# Fitting a helical minibinder to a fungal N-acetyltransferase domain

How can a small protein hold a surface that is partly oily, partly polar and partly charged? That is the problem posed by this site on an N-acetyltransferase domain-containing protein from Polyporales. A helix mixing hydrophobic and polar side chains runs through it, flanked by loops carrying both kinds of charge. A binder must cover the hydrocarbon while supplying partners for the polar groups it buries.

Target sequence: MPSPSLELHRLTASSQNVAEMLPTLLALSNSVFSADLGSKYASLGEWRKRLASPAAVIIFLAPSASPDRPVAFLFAHDRAHESPLSHGERQSLHVWLAGVLPERRAEGCLSKMMSALDTAPVLTVCTTPAEYQDMWGWLTRRGWATERELDGGKVMLSIRHA

Starting binder, 84 residues: MSRIDRNLQSIRVNEANIRKEMIDSAIADEGIRQLEELRRELERMKAAGVKLTRAEFEDFHAKILKASATAYLGIEAARRAAAN

Predicted structure:
């Protein structure tokens, strides 16, 4: 049987389905990061707190007829920067978590989800290139620039939209 | 790692993270029972040498998400009840 096409969805704190969908997306995050040594878990309460931020949104991909069966997600929220970014920005839309189930990798999922945020003037993301080489490669190939190096080999990157 | 093993790992991680949030929720126990039923089925299939197609993997994975969400919703409902 051919796999159904994936549709893009947005979830915000005001979405009618947030009560059901947020725990589902947390469960997806647990699956996506299951091989990491526990470094990515945050509670449902922490997810609610971050989603309550004014610009917060979760982008997810699911089959057309089954929005309750997501295979990829991206959680972004507003972030203030005490030290401005390289072009003077003190605010960004920060991508906190992003992940795609292995079975759907190389199908353009991350690109599609990031494109859903292209109205934000500046996006930021943190990654650890030694631990997440595929994410690092994806970001650098798409023109994301390093803003600063952080402890533990972590870097913050940014991309700007016209 | 096989698709069965990835589903089993998803169950283990979801159960562990759900249990970190459990206080005393009997409603979360229903989601946990559903996860354990899925685990037993996957372990039986693994012992029989079954290999899952992508569609079969995604069907099982969707059930894992639903059972996990059921558990998280039970915890949330218990927290709301306790706050009253």
């Amino acid at each position: 049987m051919p796999s159904p096409s994936l549709e893009l969805h947005r979830l915000t704190a005001s979405s009618q389905n947030v009560a059901e969908m947020l725990p589902t997306l947390l469960a997806l995050s647990n699956s996506v990061f299951s091989a990491d040594l526990g470094s990515k878990y945050a509670s449902l309460g922490e997810w609610r707190k971050r989603l309550a931020s004014p610009a917060a949104v979760i982008i997810f991909l699911a089959p057309s007829a089954s929005p309750d069966r997501p295979v990829a997600f991206l959680f972004a929220h507003d972030r203030a920067h005490e030290s401005p970014l390289s072009h003077g920005e003190r605010q960004s839309l920060h991508v906190w978590l992003a992940g795609v189930l292995p079975e759907r990798r190389a199908e353009g999922c991350l690109s599609k989800m990031m494109s859903a945020l292209d109205t934000a003037p500046v996006l930021t993301v943190c990654t650890t290139p030694a631990e997440y080489q595929d994410m690092w490669g994806w970001l650098t190939r798409r023109g994301w620039a390093t803003e600063r190096e952080l402890d533990g080999g972590k870097v913050m990157l940014s991309i700007r939209h016209a | 790692m096989s698709r069965i093993d990835r589903n089993l790992q998803s169950i283990r991680v979801n159960e562990a993270n759900i249990r970190k949030e459990m206080i005393d929720s009997a409603i979360a126990d229903e989601g946990i029972r559903q996860l354990e039923e899925l685990r037993r089925e996957l372990e039986r299939m693994k012992a029989a040498g079954v290999k899952l197609t992508r569609a079969e993997f995604e069907d099982f994975h969707a059930k894992i998400l639903k059972a996990s969400a059921t558990a998280y919703l039970g915890i949330e409902a218990a927290r709301r009840a306790a706050a009253n």

The binder meets the site with its first and third helices. Each mutant is compared with the incumbent, the best design up to that point. All structures and binding outcomes here come from computation, and none has been measured.

## 1. Y72→S

How would Y72→S, in the binder's third helix, change its engagement with the target?

Result: Predicted engagement weakens greatly, and the starting design remains the incumbent.

Tyrosine lies against the target's L26 and L44 and hydrogen-bonds to its N30 and Y41. Serine loses those bonds and only grazes the target's P23 and L44. It still has a hydroxyl, but probably lacks the size and shape to fill this space.

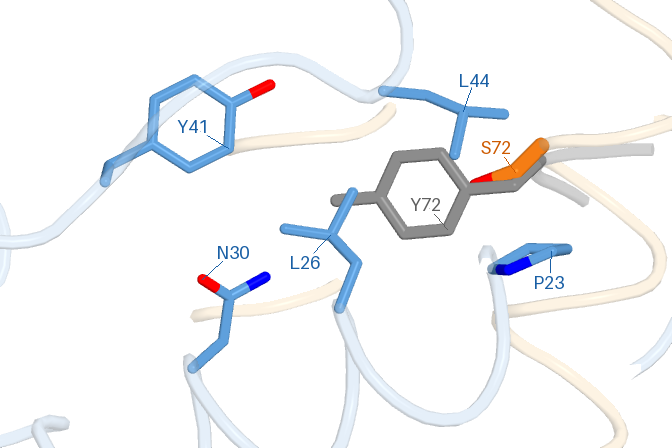
Y72→S beside the target's P23, L26, N30, Y41 and L44, with the old side chain gray, the new one orange and target residues blue. Throughout, dashed lines are the polar contacts of just the one model drawn; the text goes by what most predictions agree on, which may be fewer bonds.

## 2. N14→Q

Would the N14→Q mutant, altered in the first helix, bind more weakly than the incumbent or more strongly?

Result: More strongly, the prediction says. This mutant becomes the incumbent.

Asparagine rests against the target's A27 and N30, hydrogen-bonding to the A27 backbone and to N30. Glutamine keeps all of this and adds a hydrogen bond to the target's S31. Elsewhere, binder K20 comes into contact with target Y41. The extra methylene plausibly lets the same neutral amide sit more comfortably against the target helix.

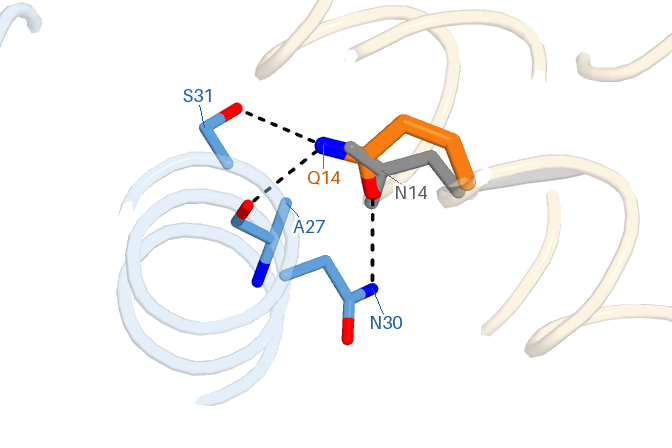
N14→Q with the target's A27, N30 and S31.

## 3. H61→F

Does H61→F, in the third helix, reduce the binder's affinity?

Result: Yes, predicted affinity falls, so the incumbent stays.

Histidine touches the target's S31 and L101 and hydrogen-bonds to S31. Phenylalanine keeps the packing and also reaches target L28, but its ring cannot make that bond. Binder V13 and F57 gain contacts, while binder R6, S10 and Q14 lose their packing against target P102, S31 and N30, respectively. The added hydrophobic contact apparently does not pay for a lost polar partner and unsettled neighbors.

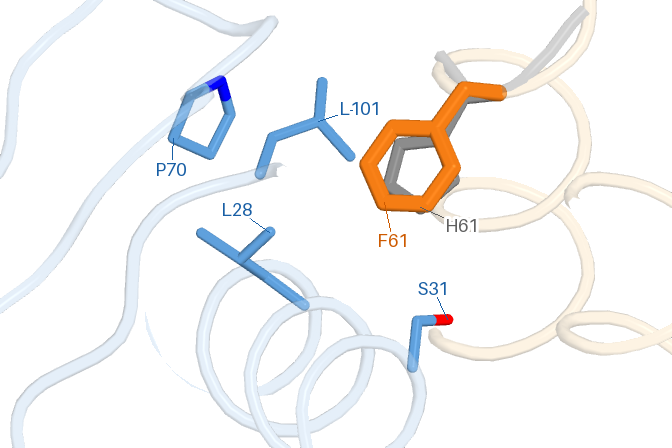
H61→F among the target's L28, S31, P70 and L101.

## 4. R6→Y

Does R6→Y, in the first helix, sacrifice binding strength?

Result: No, modelled strength improves. The new incumbent carries both N14→Q and R6→Y.

Arginine touches the target's P102 and forms a salt bridge with its E103. Tyrosine gives up the bridge, but lies against target L101 as well as P102 and hydrogen-bonds to the backbone of target S31. A ring that covers hydrophobic surface and anchors its polar tip may be worth more here than an ion pair.

The neighbors adjust too. Binder Q9 gains a hydrogen bond to target S34, and binder Y72 now touches target A27. Binder Q14 loses its bond to S31, so that bond seems dispensable, and binder N17 and K20 lose some packing.

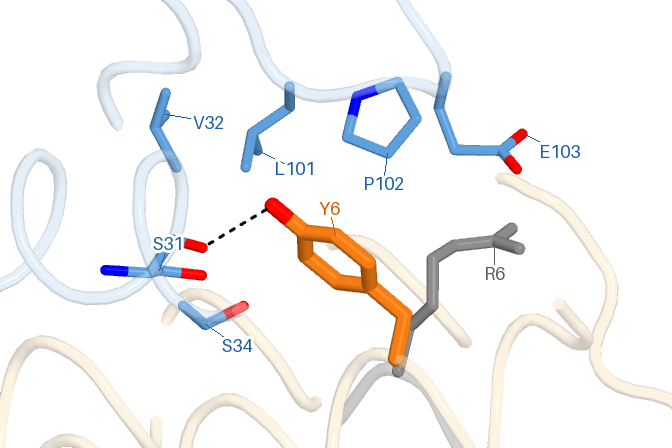
R6→Y with the target's S31, V32, S34, L101, P102 and E103.

## 5. A62→L

How would A62→L, in the third helix, affect engagement with the target?

Result: Predicted engagement is about the same, and the mutation is not kept.

Alanine already touches the target's R69, and the larger leucine finds no new partner. Binder K66 gains a salt bridge to target E20, while binder L65 loses contact with target P70. There seems to be room for bulk here, but little reward for it.

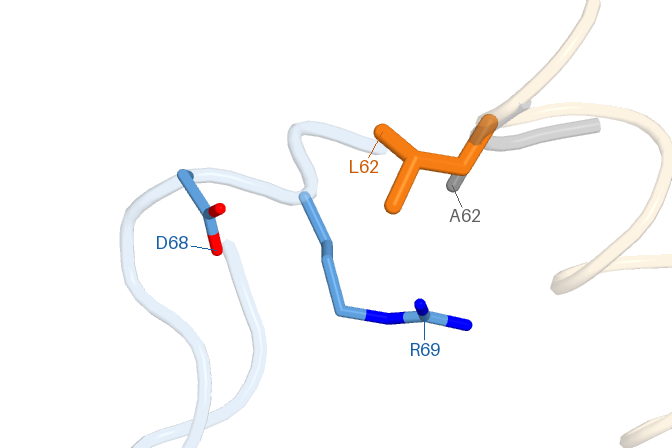
A62→L near the target's D68 and R69.

## 6. R54→Q

Would R54→Q, in the third helix, make binding weaker or stronger?

Result: Probably neither; the predictions are roughly equal, and the incumbent stands.

Arginine hydrogen-bonds to the backbone of target E103 and forms a salt bridge with target E107, but also sits near the positive R104 of the same loop. Glutamine trades all this for a hydrogen bond to target S3. Losing an attraction and a repulsion together may leave little net change.

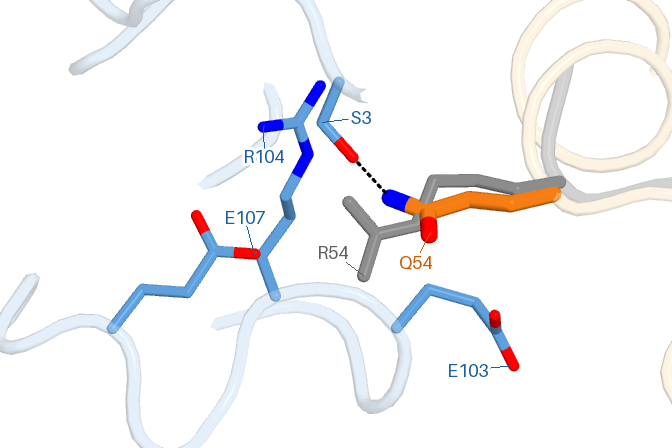
R54→Q with the target's S3, E103, R104 and E107.

## 7. Q14→R

Does Q14→R lower the binder's affinity for the target?

Result: Yes, the predicted drop is large. The incumbent keeps Q14.

Glutamine fits against the target's A27 and N30 and hydrogen-bonds to both. With arginine, the model cannot place the binder reliably, so there are no new contacts to interpret. A likely reason is that a long, charged side chain cannot be accommodated against this uncharged stretch of helix.

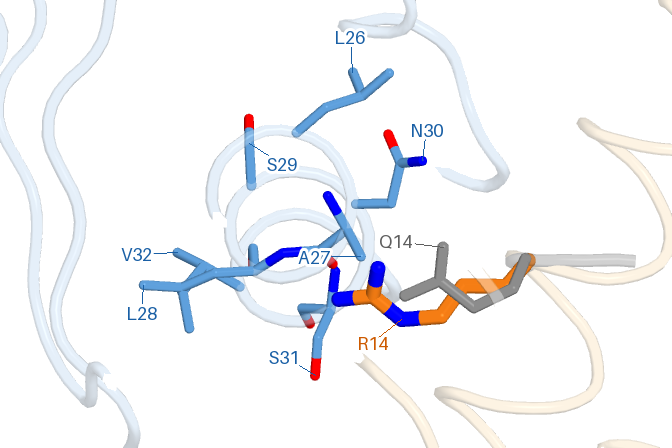
Q14→R laid onto the incumbent's pose, beside target residues L26 through V32.

## 8. E21→T

Does E21→T, in the first helix, cost binding strength?

Result: No, computed strength is roughly preserved. With no gain, the incumbent stays.

Glutamate touches the target's Y41 and hydrogen-bonds to it. The shorter threonine makes no lasting contact with the target, and binder N17 loses its hydrogen bond to target N30. These bonds may contribute little, perhaps because water can replace them.

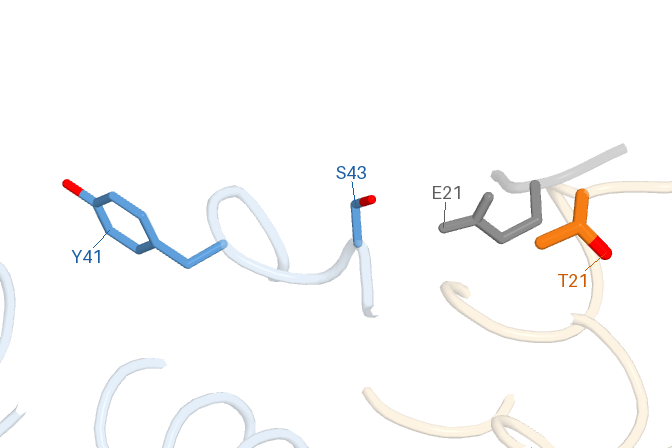
E21→T near the target's Y41 and S43.

## 9. E21→I

What would E21→I do to the binder's engagement?

Result: It leaves predicted engagement essentially unchanged, and glutamate is retained.

Isoleucine gives up the interaction with target Y41 and settles against nothing else on the target. Binder N17 again loses its bond to target N30, and binder L65 leaves target P70. Since a polar and a hydrophobic replacement fare alike, position 21 appears to bear little load.

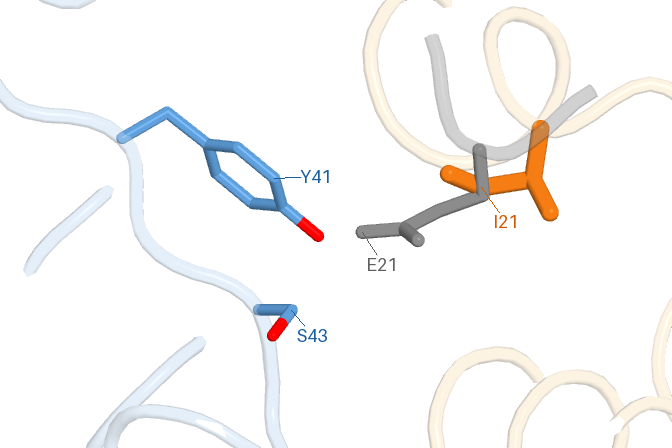
E21→I beside the target's Y41 and S43.

## 10. Q14→K

Would the Q14→K mutant bind more weakly than the incumbent, or more strongly?

Result: Far more weakly, by prediction, so it is set aside.

In place of glutamine's close fit to target A27 and N30, lysine yields no trustworthy binding arrangement. It is slimmer than arginine, but shares its positive charge and cannot accept a hydrogen bond as an amide can. The pattern suggests a need for a neutral amide, although charge and length have not been separated.

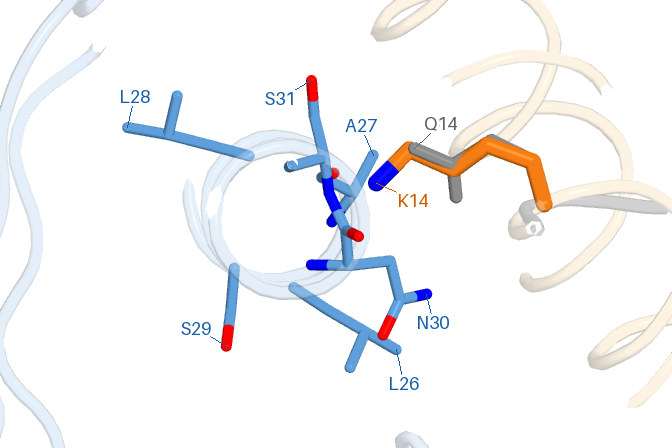
Q14→K superimposed on the incumbent's pose, with target residues L26 through S31.

## 11. R54→V

Does R54→V reduce affinity?

Result: No, expected affinity stays about where it is, and so does the incumbent.

Valine simply rests against target E103. Arginine's backbone hydrogen bond and its salt bridge to target E107 disappear, along with its unfavorable closeness to target R104. As with glutamine, the mixed charges of this loop seem to leave arginine with little net advantage.

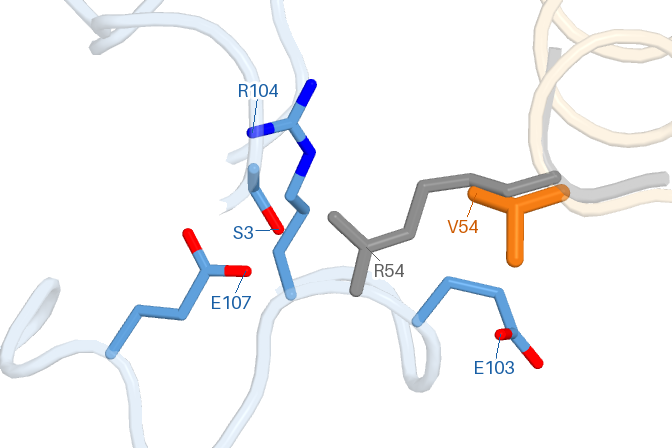
R54→V with the target's S3, E103, R104 and E107.

## 12. Y72→F

Is binding strength sacrificed by Y72→F?

Result: No, predicted strength holds about level. The incumbent keeps tyrosine.

In the incumbent, Y72 lies against the target's L26, A27 and Y41 and hydrogen-bonds to its N30. Phenylalanine loses that bond and the A27 contact but stays against L26 and Y41, while binder Q14 regains its bond to target S31. Only the hydroxyl has been removed, so the ring appears to do most of the work.

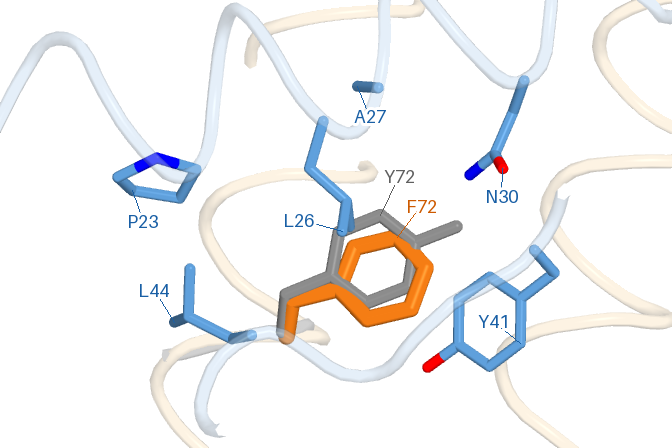
Y72→F among the target's P23, L26, A27, N30, Y41 and L44.

## 13. R3→K

How would R3→K, near the start of the first helix, alter engagement?

Result: It weakens predicted engagement, and arginine stays.

Both side chains touch target E103 and form a salt bridge with it. Elsewhere, binder Y72 loses contact with target A27, while binder Q14, N17 and K20 recover contacts they had before R6→Y. These changes do not clearly explain the decline. Arginine's broad, flat head may pair better with the carboxylate, but that is conjecture.

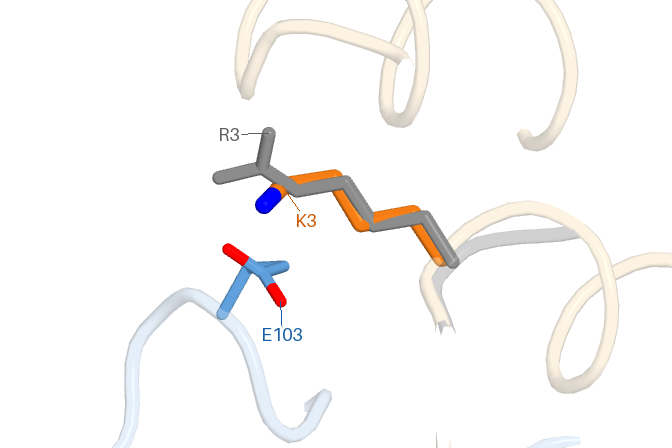
R3→K beside the target's E103.

## 14. Y72→L

Would Y72→L give weaker or stronger binding than the incumbent?

Result: Much weaker, the model indicates, and the mutation is dropped.

Tyrosine spans target L26, A27 and Y41 and bonds to N30, whereas leucine only brushes target L26 and L44. Binder V13 gains a contact with target L37, but binder S10, N17 and L65 all lose interactions. Taken with serine and phenylalanine, this suggests that hydrophobicity is not enough: the position needs the reach and flat face of an aromatic ring.

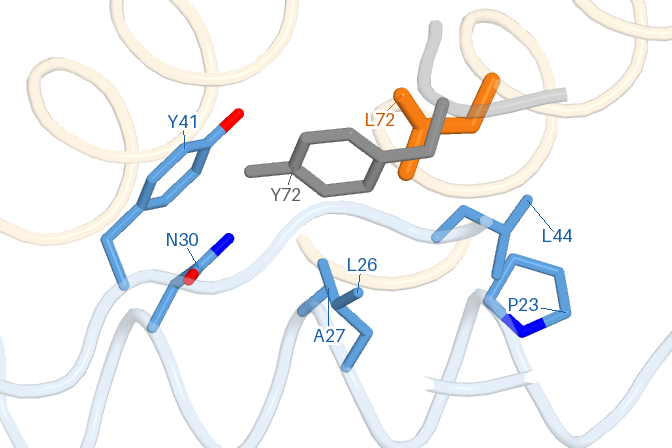
Y72→L with the target's P23, L26, A27, N30, Y41 and L44.

## 15. A69→E

Does A69→E, in the binder's third helix, diminish affinity?

Result: Yes, computed affinity falls sharply, and the incumbent is retained.

Alanine sits against target P23. Glutamate makes only glancing contact with target E20, P23 and T24, and the whole binder shifts. Binder Q14 loses its bond to target N30, and binder N17 and E21 lose interactions with target Y41. A larger, negative side chain probably fits poorly against the proline and near the acidic E20, though size and charge could each be responsible.

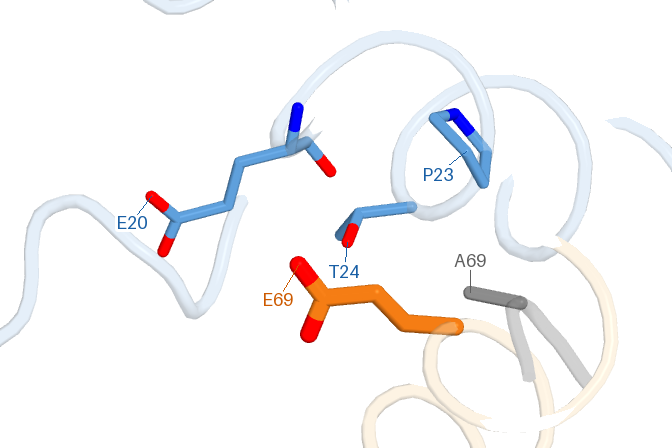
A69→E near the target's E20, P23 and T24.

## What this target wants from a binder

The best design carries N14→Q and R6→Y. It is predicted to bind far better than the starting design, with a confidently modelled interface.

Final sequence: MSRIDYNLQSIRVQEANIRKEMIDSAIADEGIRQLEELRRELERMKAAGVKLTRAEFEDFHAKILKASATAYLGIEAARRAAAN

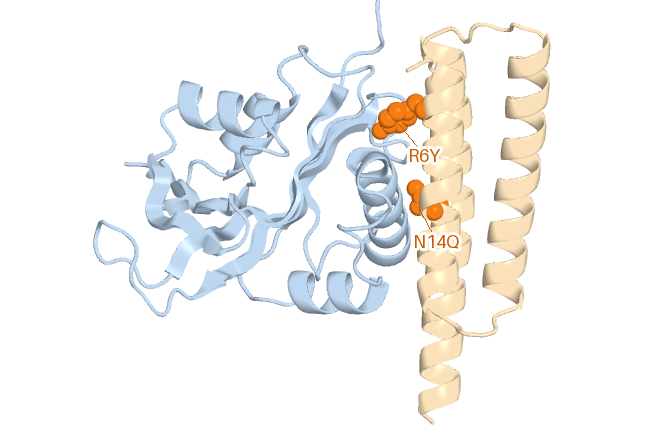
The final complex, with the target pale blue, the binder pale orange and the side chains that differ from the start shown as orange spheres.

On the binder's first helix, the predictions favor a neutral amide at position 14, preferably glutamine, against target A27 and N30. They favor tyrosine at 6, covering target L101 and P102 while bonding to the S31 backbone, and arginine over lysine at 3, opposite target E103.

On the third helix, they favor an aromatic ring at 72, either tyrosine or phenylalanine, against target L26 and Y41. Histidine at 61 supplies a polar partner for target S31, and a small alanine at 69 suits target P23. Binder positions 21, 54 and 62 tolerate the replacements tried but gain nothing from them. Other contacts, such as those of binder L65 and E76, remain untested.

The predictions argue against long, positive side chains at binder position 14, serine or leucine at 72, glutamate at 69 and phenylalanine at 61. Overall, they favor rings over the hydrophobic patches and uncharged hydrogen-bonding partners along the target's central helix.